# Substitutions in a minibinder against phloem protein 2

A tryptophan on a β-strand marked one end of the binding site on the target, phloem protein 2 from Escallonia herrerae.

Target sequence: MPCGIPNRGRPFAALNLTFNPSPPNRQRRSLSSAFSEGALLQQVNWIEVTGKMDLTLFRKRVTTTYTIHYIVKFQVDAFGWHSASIKFKVRLNGKEVFCNSMILEPYRVKPNVWQQLPGGEFSVSDSITCGNMEFGMFEVETDWWKGSMVLAGIKINPKTA

Starting 63-residue minibinder: MKILEAYWFEESEYASVLVKTEDGKYKNYLVPVEEVKKVKGLKIPEDEIFIPFGSDEIFIKFR

This is the structural model for those sequences.
Amino acid sequence: MPCGIPNRGRPFAALNLTFNPSPPNRQRRSLSSAFSEGALLQQVNWIEVTGKMDLTLFRKRVTTTYTIHYIVKFQVDAFGWHSASIKFKVRLNGKEVFCNSMILEPYRVKPNVWQQLPGGEFSVSDSITCGNMEFGMFEVETDWWKGSMVLAGIKINPKTA
Amino acid sequence: MKILEAYWFEESEYASVLVKTEDGKYKNYLVPVEEVKKVKGLKIPEDEIFIPFGSDEIFIKFR
């Protein structure tokens, strides 16, 4: 269980990008350029996007609240987003501090425009010494097919007063 | 190591830097901000972190 100042835990870990293909298309998408491309969810009935970050990255002189946004773009042929509830979660040191569900159809109706999905909030004390923030975007409860959404990445900002 | 981008928040001791490794993969690392500031030509965004899809900090499963 790592604790302390982030320094050498992960400086040169190899990146491995492999996605399970979606039935019936069974396509995989490898990301070759993180800033100009994204993961295309062509046709899927299971979505599990997760990440984990060292909490000391978020430490400031005062307790600070941060927002997480998923940067997505819906292609003109996007479908199925009206029928499944997408769940967004945040955990700090294993404790869930944010959970919200929403239908993405209001975003889907604006095709080919990068949009920011609200994915949660969390607060970090100025006295934090170790730990992890974990975030996730899930749809793992239905067989509804949905697709043609591009995920570029995750943006995290301090929340302005 | 060739840094593509760096992100940090004001007053943070560490930055998250994006690199392309020799095997062609993309990774984010924690690097002291003081070392990142020594890299000439690097454009550093203010007070936000972006984690691109493909970073070892993001895992995606779907079917």

All structures and outcomes were computed predictions, untested by experiment. Each variant was made from, and compared with, the best design so far, called the incumbent.

## 1. D47P

According to the prediction, D47P made the binder much worse at holding the target. Binder Asp47, in a loop, had formed a salt bridge with target Lys60 and rested against Pro158. The variant could not be placed reliably, possibly because proline restricted the loop's backbone, and it was discarded.

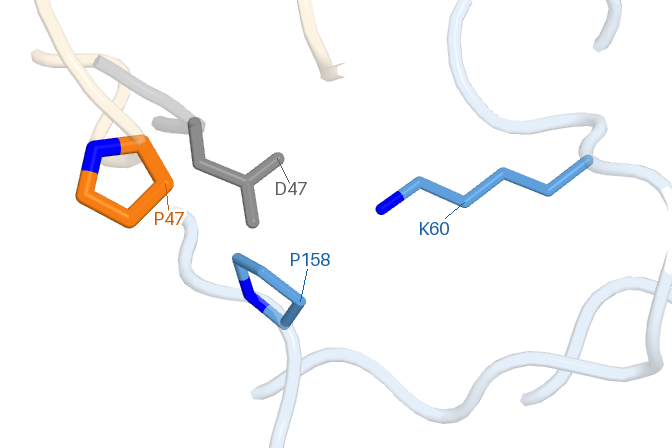
D47P, with the old side chain gray, the new one orange, and target Lys60 and Pro158 blue. These views use one predicted model apiece and draw its polar contacts as dashes; the description keeps to bonds found in a majority of the models.

## 2. I51F

The computed effect of I51F on binding was unfavorable. On binder strand 5, Ile51 had contacted target Met53 and paired its backbone with Ile154. No dependable pose emerged, suggesting that the ring was too bulky for this strand pairing. Ile51 stayed.

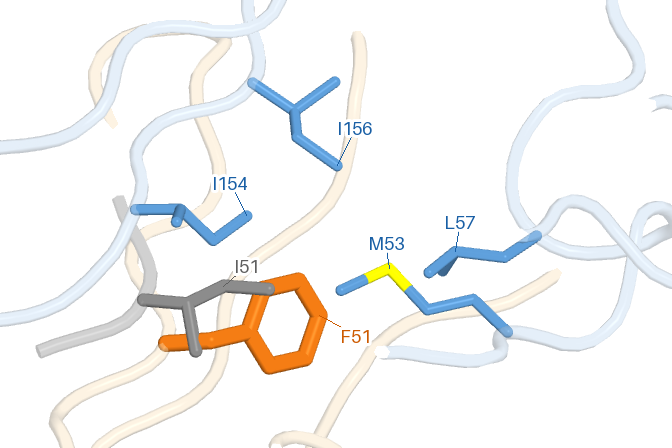
I51F beside target Met53, Leu57, Ile154 and Ile156.

## 3. Y7F and K61W

The Y7F/K61W variant looked like a large step backward in the model. Binder Tyr7 had lacked a persistent target contact, while Lys61 on strand 6 had made backbone hydrogen bonding with target Glu48. Tryptophan may have crowded that pairing, but the pose was uncertain and neither substitution was isolated. Both were dropped.

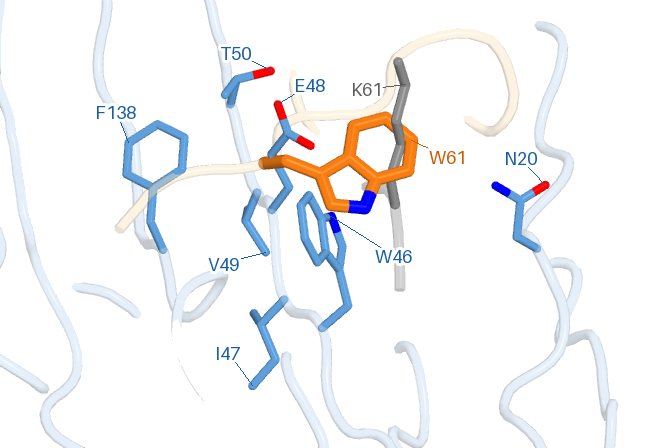
K61W, laid onto the earlier pose, near target Trp46, Glu48 and Thr50.

## 4. I58L, F59D and I60V

Per the model, I58L, F59D and I60V together probably enhanced recognition of the target. Along binder strand 6, Leu58 kept contact with target Phe135 but lost Ile154, Asp59 preserved the backbone pairing with target Thr50, and Val60 reached target Leu151 as well as Val49. Binder Met1 also gained target Leu17. The reshaped aliphatic side chains may have fitted this hydrophobic surface better, though no substitution could be credited alone. This variant became the incumbent.

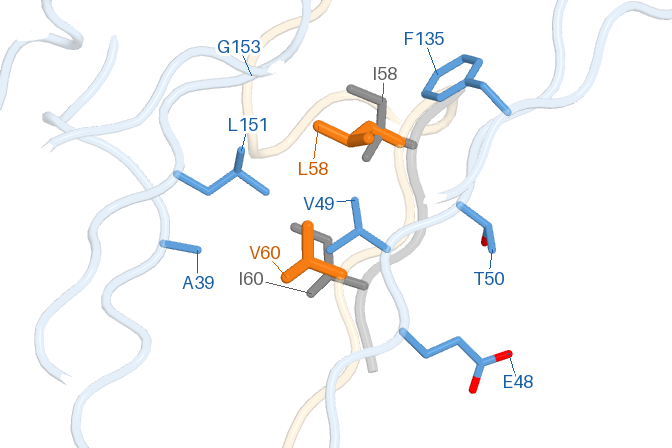
I58L and I60V among target Val49, Phe135 and Leu151.

## 5. K20Q

K20Q was predicted to make the binder no better or worse at holding the target. Neither side chain at this strand 2 position engaged the target consistently, and contact with target Leu17 merely passed from binder Met1 to Ile3. Lys20 was retained.

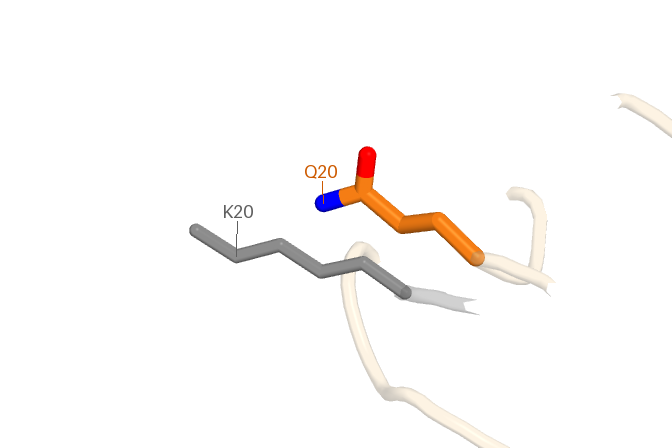
K20Q, with no target residue close enough to draw.

## 6. E48F and L58A

The modelled effect of E48F with L58A was strongly unfavorable. Binder Glu48, in a loop, had lain against target Lys155 and hydrogen-bonded to Asn157, while binder Leu58 had covered target Phe135. The variant had no reliable pose. Stripping hydrophobic cover, placing a ring among polar residues, or both could have been responsible. The incumbent stood.

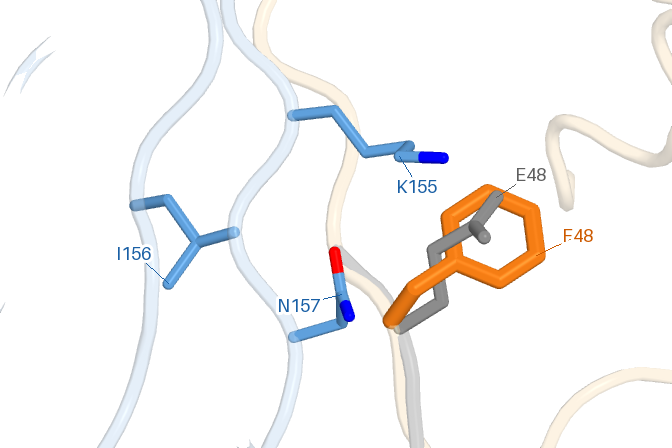
E48F beside target Lys155, Ile156 and Asn157.

## 7. S12H, K40T and R63I

In the prediction, S12H/K40T/R63I looked like a major setback. Binder Ser12 had hydrogen-bonded to the backbone of target Leu57, and binder Lys40 had grazed target Phe19. Binder Arg63 had paired with the backbone of target Asn45 and Trp46 and lain against the tryptophan, whose ring generally suits a cationic partner. Without a trustworthy pose the cause remained unresolved, and none was kept.

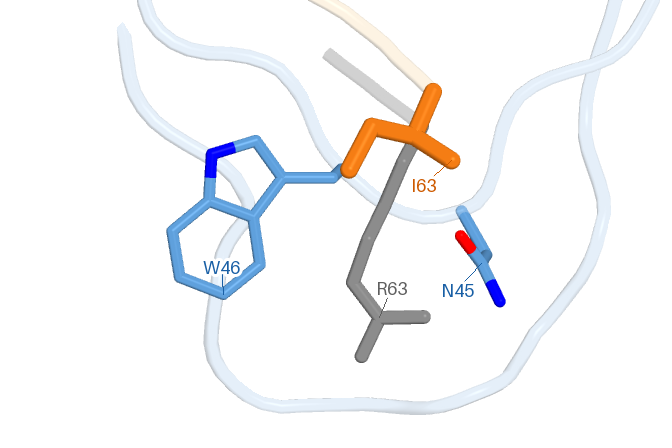
R63I beside target Asn45 and Trp46.

## 8. D59K

Per the model, D59K probably left recognition intact. Pairing with target Thr50 survived the charge reversal, as expected of a backbone interaction. Binder Tyr14 gained target Thr56, while binder Glu48 and Phe50 lost some packing. Asp59 remained.

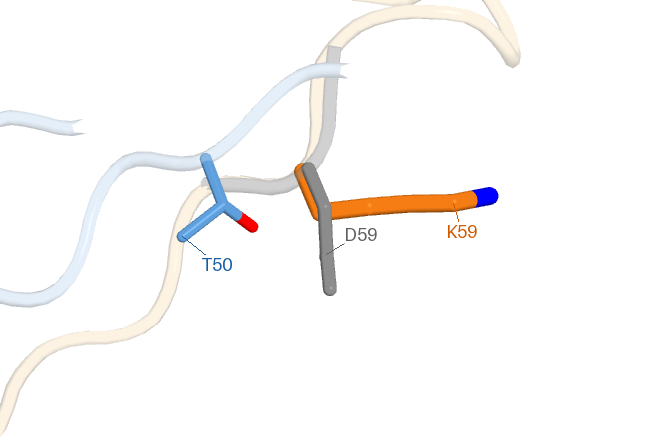
D59K beside target Thr50.

## 9. E48K

According to the prediction, E48K left the binder's hold about the same. Binder Lys48 only brushed target Ile156 and Asn157, giving up glutamate's packing and hydrogen bond, while binder Ser16 gained target Leu57. The glutamate's contacts therefore seemed dispensable, but the incumbent was unchanged.

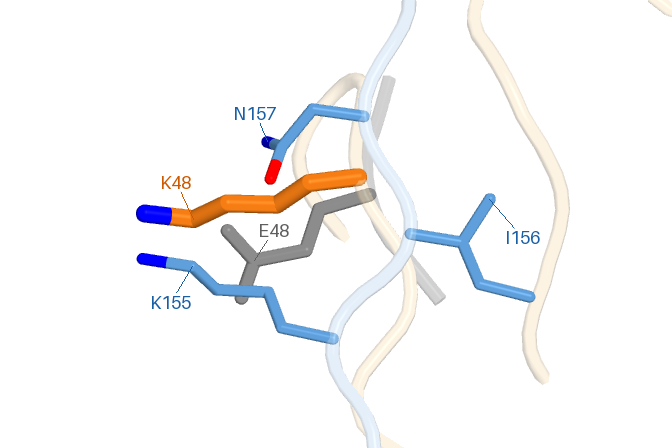
E48K near target Lys155, Ile156 and Asn157.

## 10. L30F, E48R and I51V

The computed effect of L30F, E48R and I51V was unfavorable, and the pose shifted. On binder strand 3, Phe30 lost leucine's contacts with target Asp54 and Leu57. Binder Arg48 brought positive charge near target Lys155, and binder Val51 kept its backbone pairing with target Ile154 but no longer packed against it. Since lysine had been tolerated at position 48, lost packing seemed a likelier cause than charge alone. The variant was set aside.

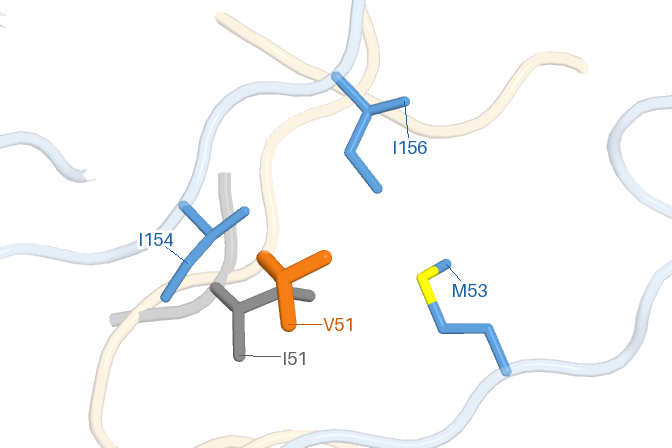
I51V beside target Met53, Ile154 and Ile156.

## 11. K40P

The K40P variant looked like an improvement in the model. Proline, like lysine, only skimmed target Phe19, although binder Ile3 gained target Leu17. The local contacts did not explain the result; proline may have stiffened the binder's loop. K40P was carried forward.

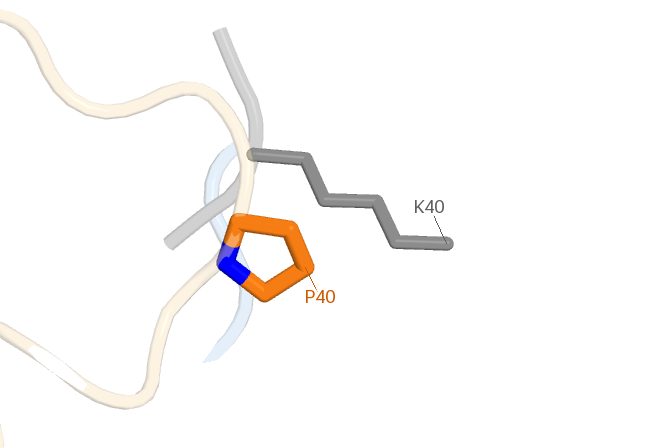
K40P, with no target residue within drawing range.

## 12. P45I and D47G

Per the model, P45I with D47G probably enhanced recognition. Binder Ile45 lightly touched target Arg28, where proline had made no lasting contact. Binder Gly47 exchanged the interactions with target Lys60 and Pro158 for a backbone hydrogen bond to Asn157. The pose shifted: binder Glu11 and Ser12 gained hydrogen bonds to the target backbone at Arg61 and Thr56, while the binder's N-terminus lost contacts. Added backbone freedom may have allowed this resettling. Both substitutions entered the incumbent.

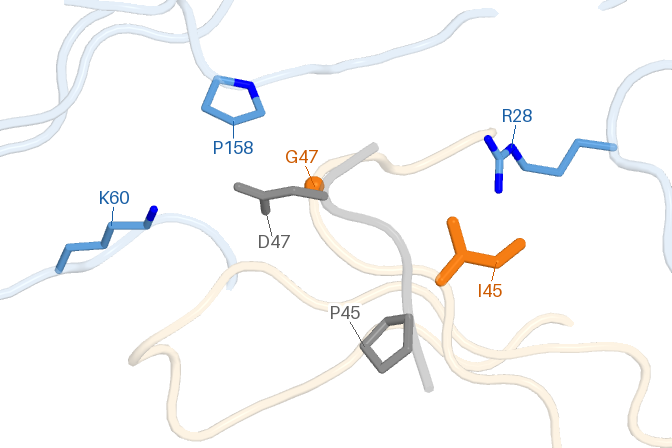
D47G and P45I with target Arg28, Lys60 and Pro158.

## 13. F9S and I49W

F9S with I49W was predicted to weaken the binder's hold greatly. Binder Phe9 had nestled among target Phe58, Tyr66, Ile156 and Pro158, whereas serine made only glancing contacts. Binder Trp49 kept its backbone pairing with target Ile156 but lost Met53, and binder Ser12 lost its hydrogen bonds. Emptying a hydrophobic patch was a plausible cause, though inseparable from the tryptophan's effect. Neither was adopted.

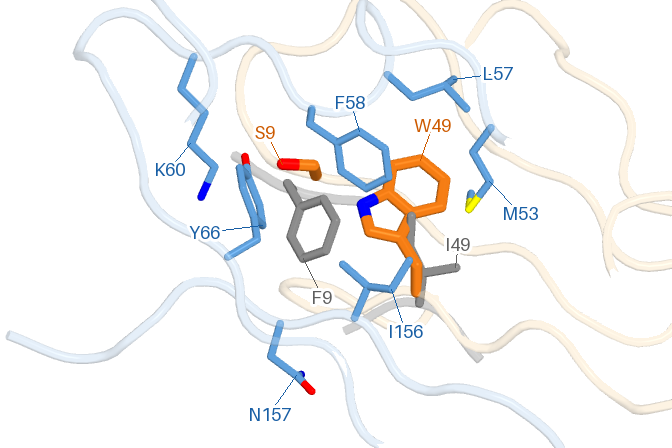
I49W and F9S among target Met53, Leu57, Phe58, Tyr66 and Ile156.

## 14. N28L

The modelled effect of N28L on binding was favorable. On binder strand 3, Asn28 had made no steady contact, but leucine reached target Met53. Binder Glu57 also gained that methionine and binder Ile51 gained target Phe135, although binder Phe9 lost target Ile156. A nonpolar neighbor probably helped bury the methionine. N28L joined the incumbent.

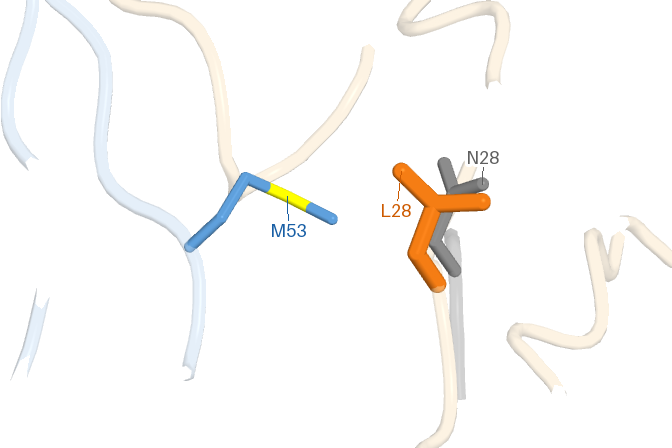
N28L beside target Met53.

## 15. F9Y and E48Q

The F9Y/E48Q variant looked like a large step backward in the prediction. Binder Tyr9 kept the ring's contacts and added a hydrogen bond to the backbone of target Ile156. Binder Gln48 lost the salt bridge with target Lys155 and contact with Asn157, and binder Glu11 lost its hydrogen bond to target Arg61. The earlier tolerance of E48K hinted that burying the hydroxyl was costly, but that result came from a different incumbent. Both were rejected.

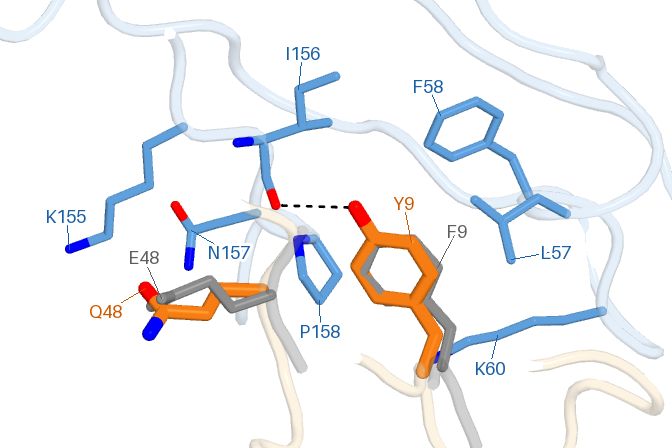
F9Y and E48Q near target Phe58, Lys155, Ile156 and Asn157.

## 16. M1F and F50W

Per the model, M1F with F50W probably enhanced recognition. On binder strand 5, Trp50 kept contact with target Phe35 and Ala152 through Lys155 and added Ile71, suggesting room for a broader ring. Binder Phe1 traded backbone bonding with target Thr18 for packing against Leu15. Binder Phe9 regained target Ile156, while binder Ile3 lost contacts. The substitutions were not separated, and both were kept.

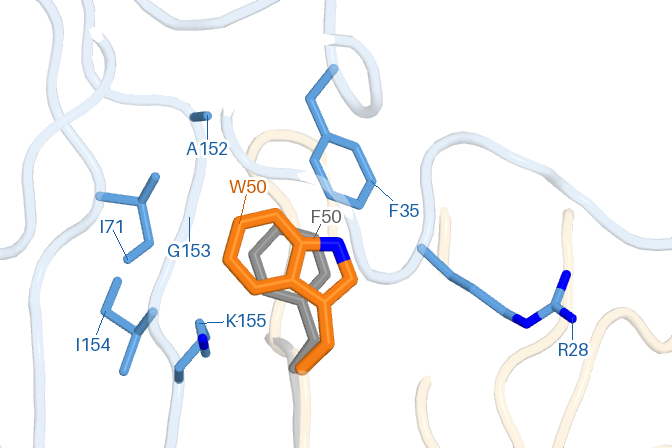
F50W with target Phe35, Ile71 and Ala152 through Lys155.

## 17. L4F and L42E

According to the prediction, L4F with L42E made the binder far worse at holding the target. The pose changed, with binder Phe4 grazing target Pro6 where leucine had grazed Asn25. Binder position 42 had no stable contact before or after. These contacts explained little; the leucines may have supported the binder's own fold. The incumbent stood.

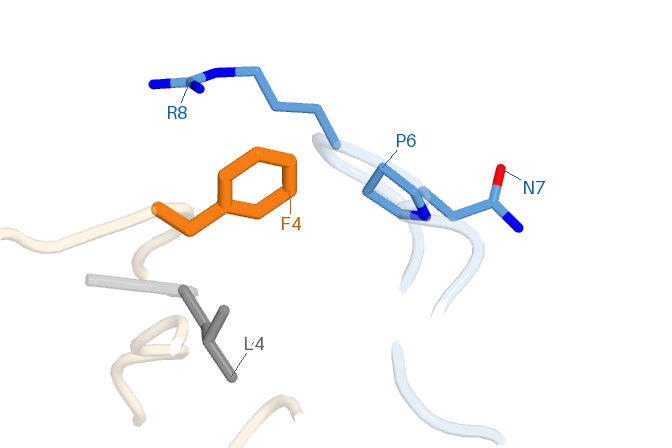
L4F, with the old binder laid onto the new pose, near target Pro6, Asn7 and Arg8.

## Final design

Variant 16 was the best overall: FKILEAYWFEESEYASVLVKTEDGKYKLYLVPVEEVKKVPGLKIIEGEIWIPFGSDELDVKFR

It carried M1F, N28L, K40P, P45I, D47G, F50W, I58L, F59D and I60V. Its predicted binding was far better than that of the starting design, and its interface was modelled with confidence.

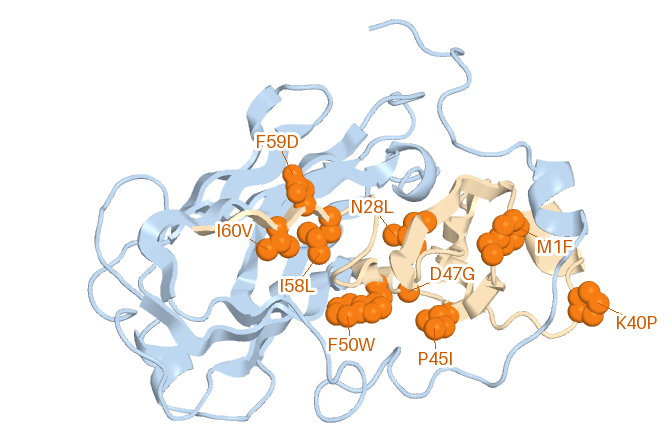
The final complex, with the target pale blue, the binder pale orange and side chains that differ from the start as orange spheres.

## What the predictions favored

The predictions favored backbone pairing along two target segments: binder Ile49, Ile51 and Phe53 with target Ile156, Ile154 and Ala152, and binder residues 57 to 63 with target Lys52 back to Asn45. Medium aliphatic side chains at binder positions 28, 30, 49 and 51 covered target Met53 and Leu57, and those at binder 58 and 60 met target Phe135 and Val49. The preferred binder also had phenylalanine at 9, tryptophan at 50, a hydrogen-bonding serine at 12, and arginine at 63 against target Trp46. Its loops accommodated proline at 40 and glycine at 47, and positions 48 and 59 tolerated lysine.

The predictions disfavored proline at binder position 47 and phenylalanine at 51. Less certainly, because the substitutions came in combination, they argued against polar replacements for binder Phe9, aromatic rings at 30, 48, 49 or 61, truncating Leu58, and replacing Ser12, Arg63 or the leucines at 4 and 42.